Interviewer: Which surface of the target does this nanobody cover?

Designer: A largely helical, acid-rich face of a winged helix-turn-helix transcriptional regulator from Halorussus, along with neighbouring loops. Every structure and binding effect we discuss is computed, with nothing measured.

Interviewer: The target sequence is: MTDATKPITDHVLLDVLGDSPRTRILTVLIDHPDTEFDAERLADYAGVNADTVNVHVSELESWGVVNRSDDDIRTNKDSDAVEAFADAEWELTEYLASKEDVGEVDDDMNPINP

The starting nanobody is: QVQLQESGGGLVQAGGSLRLSCAASGIIISGLYVAWYRQTPGKQRERIAIIFSGGSIRYVDSVKGRFTISRDDAKNTMYLQMNSLIPEDTAVYYCNLLQFQGGGYSNFWGRGTQVTVSS

Predicted complex (target, then binder):
């Protein structure tokens, strides 16, 4: 579980979709579907400025990705769009794991990418 | 050095249960993608369960409701509880870690443990 003081970095969805405040917020929501956020907590997880969170959350809400009531922000787990992003993460991580089928383990090993 | 050490495989009768463990050393598993794969002879290795970096869990349909992936970050160990086993579950089972950093990724595999389900 990520520490609230350690925002996301280096995520497959950020690599594929581009690293922006909106994609960071989306990624946190996809990865934490059971977590209740307020704007400040979501900003901390996503590593974005709290002032911009409400704009991005409003856009994601307009696409049915997030449910919001008063200060509470949470992933809309009934959304087909949310499921599609989770499917993409599932497929992309499988692709990367299978792409180089050799685990790089030896006494002095460093990770190896193709 | 990163090492993944699987245990808990063996021979079991259909309907039985097994619990696989995978202990990691040289890397902290908290926050990583952790997954179990299996492979039967002549087929490609398939992922059957994953815990995403944020903690959410997903399974392939063939094991949903029967298998449970989990991890204990304090012990740096991941698990696969396998219930209601059927002969089709016979395979070599592998644990996998996937770590993203610096715009790239690192991919680590265990050596596998054989699970054999007899009818």
């Amino acid at each position: 579980m990520t520490d609230a003081t350690k925002p996301i970095t280096d995520h497959v969805l950020l690599d594929v979709l581009g690293d922006s405040p909106r994609t960071r917020i989306l990624t946190v929501l996809i990865d934490h579907p059971d977590t209740e956020f307020d704007a400040e907590r979501l900003a901390d997880y996503a590593g974005v400025n709290a002032d911009t969170v409400n704009v991005h959350v409003s856009e994601l809400e307009s696409w049915g990705v997030v449910n919001r009531s008063d200060d509470d922000i949470r992933t809309n787990k009934d959304s087909d769009a949310v499921e599609a992003f989770a499917d993409a993460e599932w497929e992309l991580t499988e692709y990367l794991a299978s792409k180089e089928d050799v685990g790089e383990v030896d006494d002095d090993m460093n990770p190896i990418n193709p | 050095q990163v090492q993944l050490q699987e245990s808990g495989g063996g021979l079991v009768q259909a309907g039985g249960s097994l619990r696989l463990s995978c202990a990691a050393s040289g890397i902290i598993i908290s926050g990583l993608y952790v997954a179990w794969y299996r492979q039967t002879p002549g087929k490609q290795r398939e992922r059957i369960a994953i815990i995403f970096s944020g903690g959410s869990i997903r399974y392939v349909d063939s094991v949903k409701g029967r298998f449970t992936i989990s991890r204990d970050d304090a012990k740096n160990t991941m698990y696969l509880q396998m219930n209601s086993l059927i002969p089709e579950d016979t395979a070599v089972y592998y644990c996998n870690l996937l770590q993203f950093q610096g715009g790239g990724y690192s991919n680590f595999w265990g050596r596998g443990t054989q699970v054999t389900v007899s009818s």

Numbering runs sequentially along each chain, without an antibody scheme. How does the binder sit?

Designer: Its framework and CDR2 surround Trp90 on a target helix, and CDR2 also reaches the target's Asp31. CDR3 meets target Asp10, Leu96 and Ala97. Each variant is compared with its parent, the best design so far.

Interviewer: What does Y33N+Y105W do?

Designer: It comes out level in the prediction. In CDR1, Asn33 loses tyrosine's hydrogen bonds to target His11 and Glu89, while Trp105 in CDR3 lies against target Val12 and Leu96. Gains may offset losses as the binder shifts.

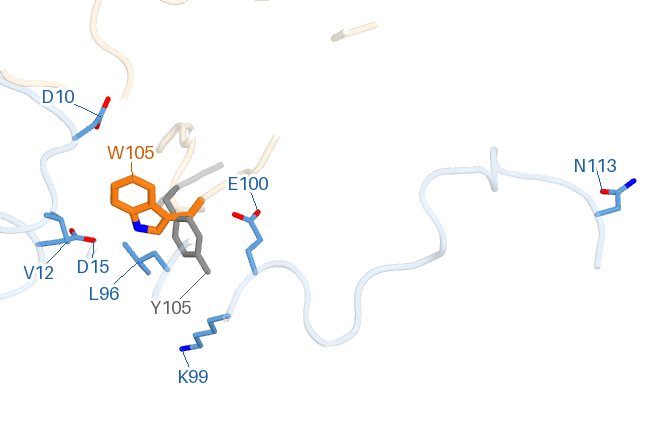
Y105W near target Val12 and Leu96, with the old side chain gray, the new one orange and target residues blue. Throughout, dashed lines are the polar contacts of just the one model drawn; a bond that most other predictions lack is treated as absent in the text.

Interviewer: And G54L+R58L+Y105N?

Designer: This variant is predicted to bind more weakly, and no reliable binding arrangement emerges. Leucine cannot form Arg58's salt bridges to target Glu83 and Asp87, which is one possible cause among the three replacements.

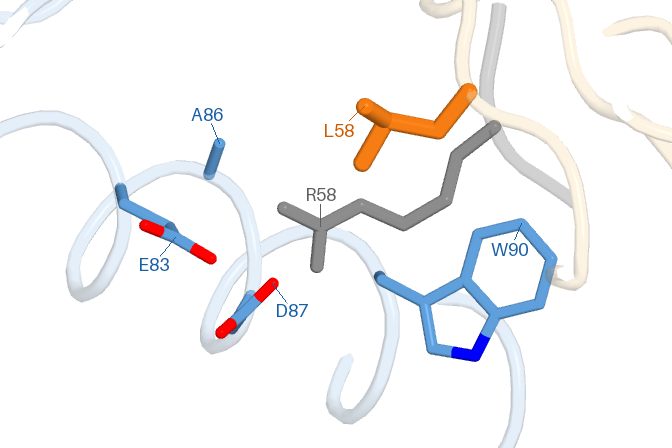
R58L with target Glu83, Ala86, Asp87 and Trp90.

Interviewer: How about F52W+Y59F+L98F?

Designer: It falls behind in the prediction. Phe52 in CDR2 rests against target Glu89 and Trp90, but the bulkier tryptophan finds no stable contact. That may outweigh Phe98's added reach to target Leu96 and Ala97.

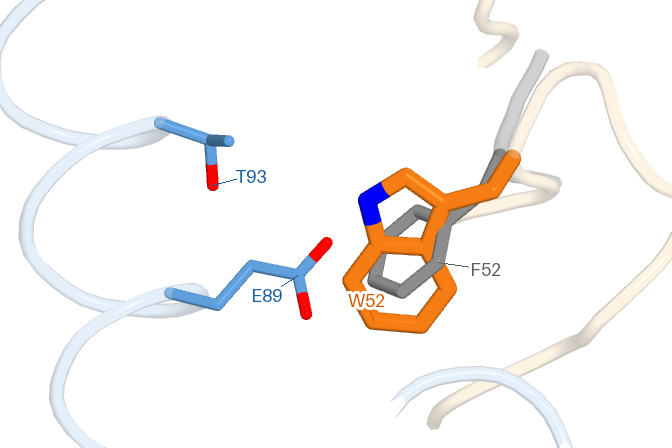
F52W near target Glu89 and Thr93, with the old binder overlaid on the new pose.

Interviewer: What about F100R+Y105F, both in CDR3?

Designer: Predicted binding is about unchanged. Arg100 trades nonpolar contact with target Val12 and Leu96 for a salt bridge to Asp15. Phe105 covers those two nonpolar residues, perhaps compensating.

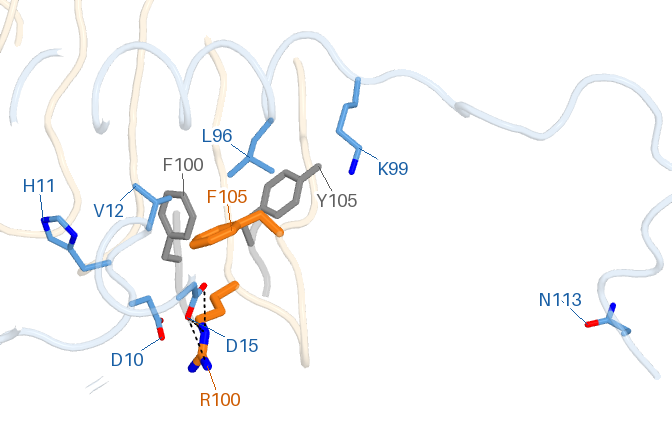
F100R+Y105F with target Asp10, Val12, Asp15 and Leu96.

Interviewer: And Y105S+S106N?

Designer: Neither ahead nor behind in the prediction. Ser105 only grazes target Leu96, and Asn106 adds little contact. The binder's Leu98 now reaches that leucine, so the ring at 105 seems dispensable here.

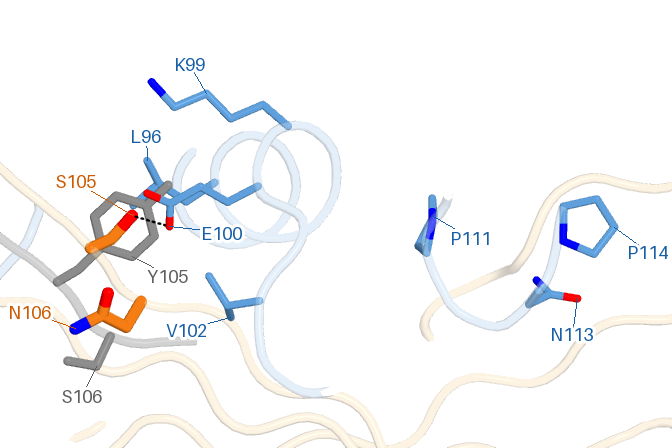
Y105S+S106N near target Leu96, Glu100 and Val102.

Interviewer: Where does G54E+R58Y+Y105W land?

Designer: Behind the parent in the prediction. Glu54 puts a negative charge beside target Asp31, and Tyr58 keeps contact with target Trp90 but forfeits the salt bridges. Both plausibly hurt, despite Trp105's new hydrogen bond to target Asp15.

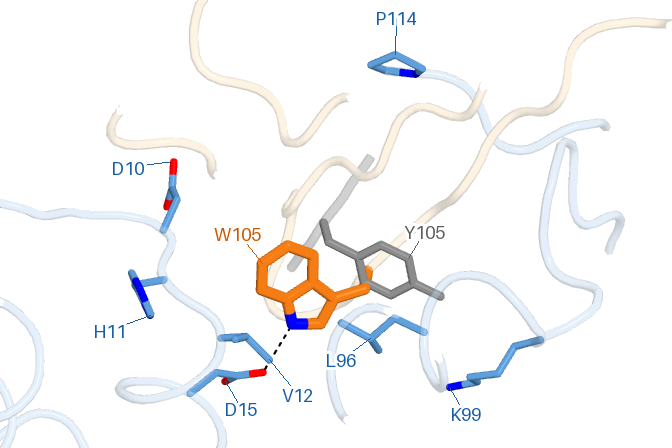
Y105W with target His11, Val12, Asp15 and Leu96.

Interviewer: What happens with F52M+S53P+R58K, all in CDR2?

Designer: The prediction is a draw. Met52 preserves contact with target Glu89 and Trp90, and Lys58 still pairs with target Asp87. Pro53 loses serine's hydrogen bond to target Asp31, but the binder's Gly54 backbone supplies another.

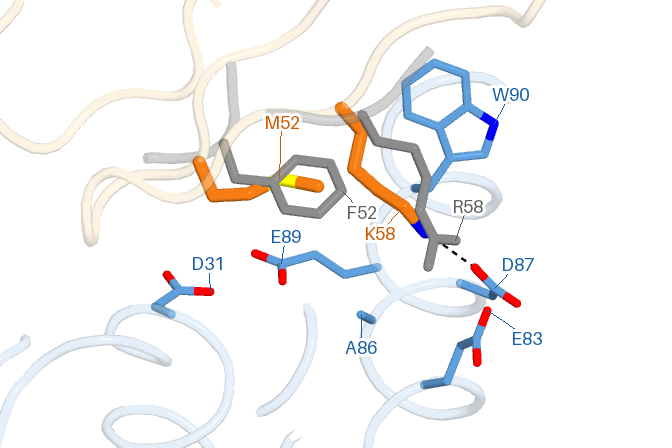
F52M+R58K with target Asp87, Glu89 and Trp90.

Interviewer: And G54N+L98G?

Designer: Predicted binding is weaker, with no dependable placement of the binder. Gly98 removes a side chain that meets target Thr93, while Asn54 adds one near target Asp31 and His32. Either could be responsible.

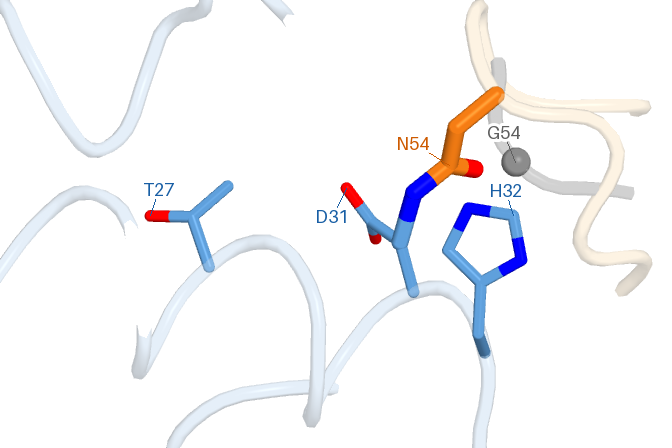
G54N near target Thr27, Asp31 and His32.

Interviewer: What does S56A+R58K+G104T give?

Designer: It is predicted to bind far more tightly and becomes the parent. Ser56 lay against target Pro33; Ala56 also meets Asp31, backbone to backbone. The binder's Gly54 and Gly55 add backbone hydrogen bonds to that target loop region. Lys58 keeps both salt bridges, and Thr104 has no lasting contact. A better-seated CDR2 is my inference, though no replacement is isolated.

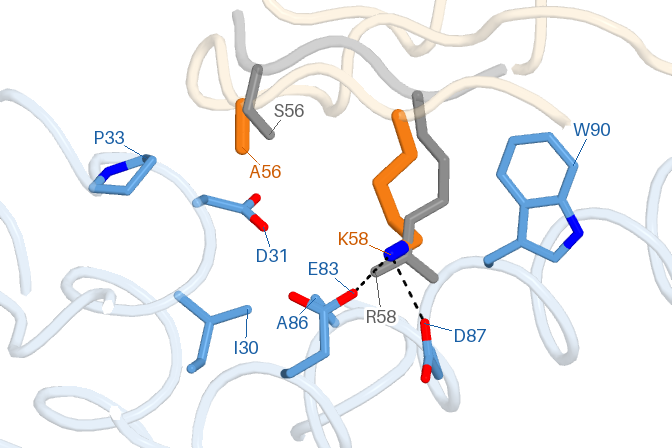
S56A+R58K with target Asp31, Pro33, Glu83, Asp87 and Trp90.

Interviewer: How does S30R+S53L compare?

Designer: It ties with the new parent in the prediction. Arg30 in CDR1 stays off the target, and Leu53 gives up serine's hydrogen bond to target Asp31, suggesting that this bond is expendable.

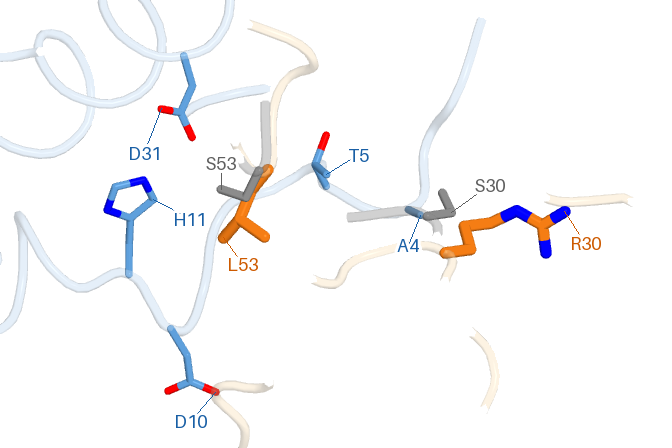
S30R+S53L near target Asp10, His11 and Asp31.

Interviewer: And F52L+S53R?

Designer: It comes out far behind in the prediction. Leu52 retains target Glu89 but loses Ala86 and Trp90, while Arg53 leaves target Asp31 for His11. The backbone hydrogen bonds from binder Gly54 and Ala56 vanish too, so the pair probably unseats CDR2.

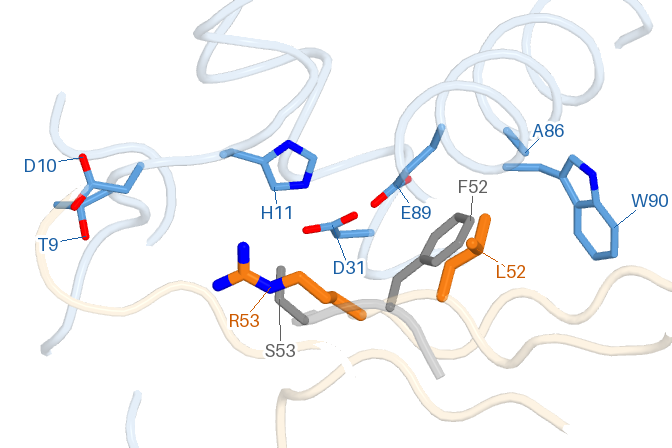
F52L+S53R with target His11, Asp31, Glu89 and Trp90.

Interviewer: What about F52L+N96G+G103L?

Designer: It is predicted to bind far more weakly, and the model cannot place it with confidence. Losing the binder's Phe52 ring is again a suspect, although the two CDR3 replacements, at the interface's edge, could disturb that loop's shape.

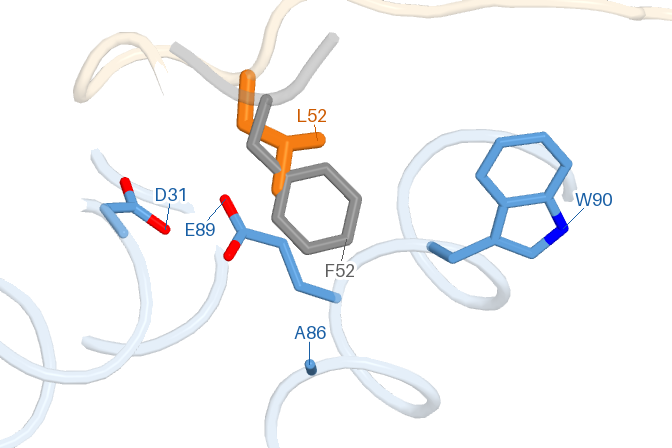
F52L with target Ala86, Glu89 and Trp90.

Interviewer: How does Y33F+Y59G+Q101Y fare?

Designer: Far behind in the prediction. Without a hydroxyl, Phe33 still touches target His11 and Glu89 but cannot hydrogen-bond to them. Binder positions 59 and 101 remain marginal. Since the earlier Asn33 variant loses those bonds and holds level, contacts alone don't explain this drop.

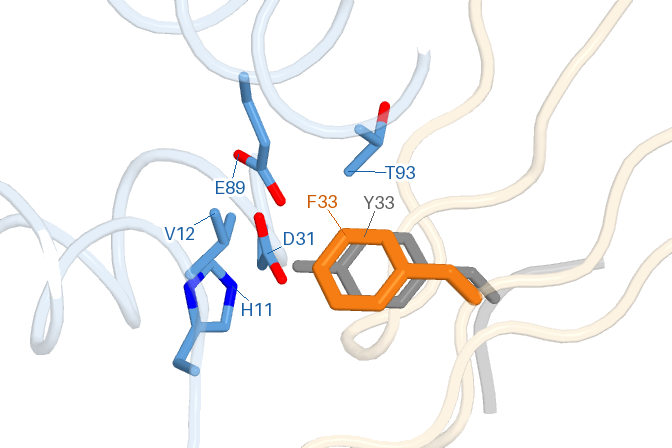
Y33F with target His11, Glu89 and Thr93.

Interviewer: And S53L+L98I+F100V?

Designer: This one comes out ahead in the prediction and is carried forward. Ile98 adds target Ala97 to Thr93 and Leu96, and Leu53 bonds to target Asp31 through its backbone. Val100 sheds most of phenylalanine's contacts, keeping target Asp10. Framework Arg47 gains contact with target Thr93, so the smaller side chain may let the binder settle against the helix.

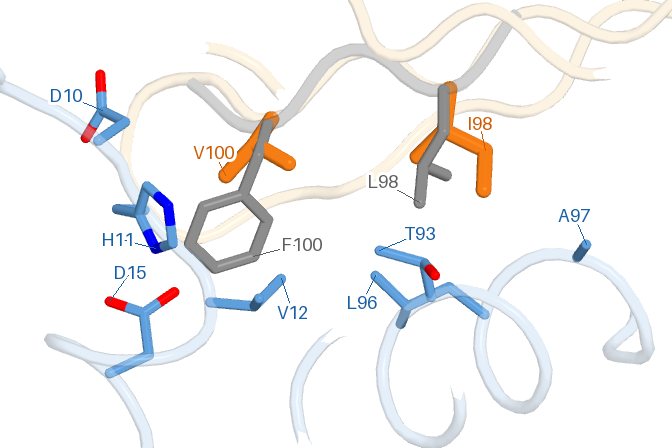
L98I+F100V with target Asp10, Thr93, Leu96 and Ala97.

Interviewer: What does Q99D+F108L do?

Designer: It is predicted to bind more tightly, and takes over as parent. Neither new CDR3 residue holds a contact with the target, and the old Phe108 only brushes target Asp106. The contacts leave this gain unexplained.

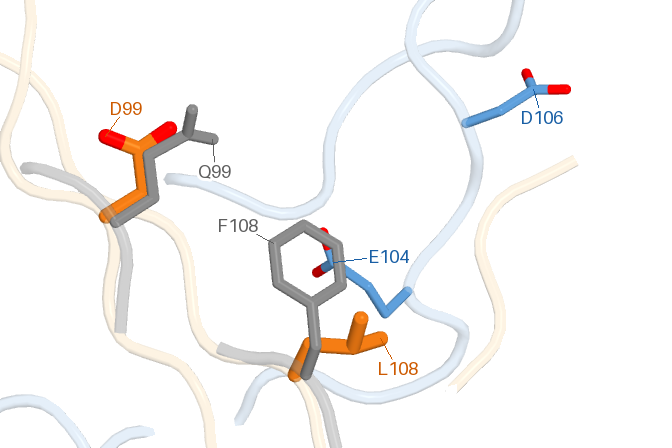
Q99D+F108L near target Glu104 and Asp106.

Interviewer: And G102Y+Y105D+N107Q?

Designer: The prediction puts it behind. Tyr102 loses glycine's backbone hydrogen bond to target Asp10, and Gln107 lets go of target Ala97 and Asp101. Asp105 leaves target Leu96 for Glu100, a like charge. CDR3 appears to lose its grip.

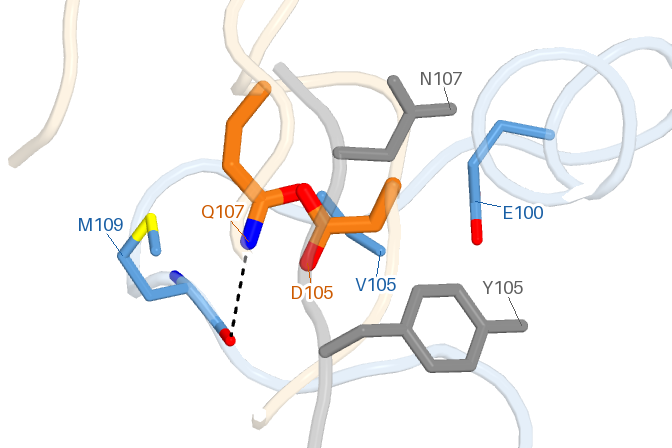
Y105D+N107Q near target Glu100 and Met109, with the old binder overlaid on the new pose.

Interviewer: What about F52V+N107G+L108Q?

Designer: Weaker binding is predicted. Val52 touches target Asp31 and Glu89 but no longer Ala86 or Trp90. Gly107 swaps asparagine's contacts for a backbone hydrogen bond to target Glu100, and Gln108 stays clear. Lost cover of target Trp90 may again contribute.

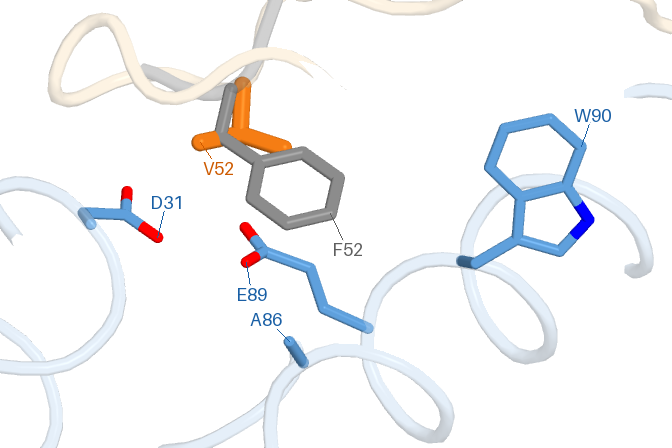
F52V with target Asp31, Ala86, Glu89 and Trp90.

Interviewer: And K58R+V100I+L108F?

Designer: It comes out behind in the prediction. Arg58 keeps both salt bridges, Ile100 adds target His11 and Val12, and Phe108 has no stable partner. Binder Phe52 and Asn107 lose some contact, but the cause is unclear.

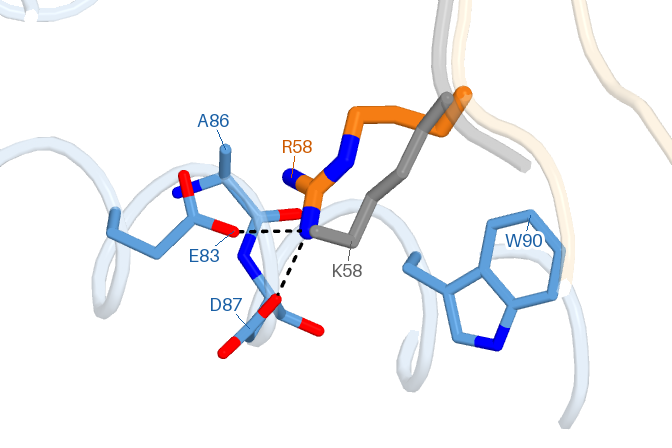
K58R with target Glu83, Ala86, Asp87 and Trp90.

Interviewer: Which design is best overall?

Designer: The one carrying S53L+S56A+R58K+L98I+Q99D+F100V+G104T+F108L. It is predicted to bind far more tightly than the start, with a confidently modelled interface.

Its sequence is: QVQLQESGGGLVQAGGSLRLSCAASGIIISGLYVAWYRQTPGKQRERIAIIFLGGAIKYVDSVKGRFTISRDDAKNTMYLQMNSLIPEDTAVYYCNLIDVQGGTYSNLWGRGTQVTVSS

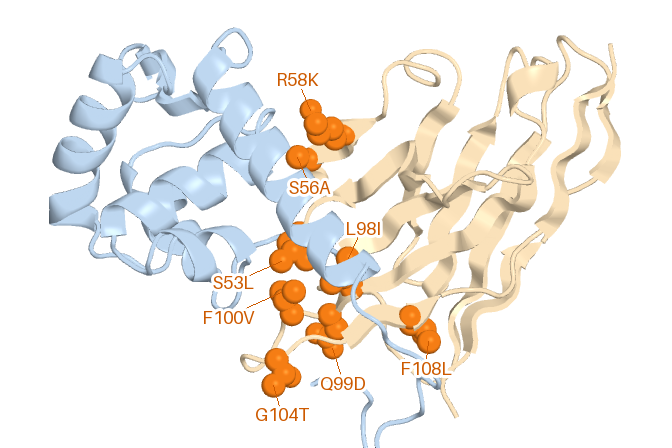
The whole final complex, with the target pale blue, the binder pale orange and side chains that differ from the start as orange spheres.

Interviewer: So what does this target want from a binder?

Designer: The predictions favor surrounding target Trp90 with the binder's Arg47, Ile50, Phe52, Lys58 and Val60. At 52, phenylalanine suits, and methionine is tolerated in one combination. Position 58 favors a positive charge facing target Glu83 and Asp87, with lysine in the best design. Binder Gly54 and a small Ala56 accompany backbone hydrogen bonding around target Asp31, while binder Tyr33 offers a hydroxyl to target Glu89.

In CDR3, they favor branched nonpolar Ile98 against target Thr93 and Ala97, compact Val100 and Gly102 beside target Asp10, and Asn107 by target Ala97. They argue against tryptophan, leucine or valine at 52, an uncharged 58, side chains at 54, and acids placed against the target's own. Because the replacements come in groups, these remain inferences about individual positions.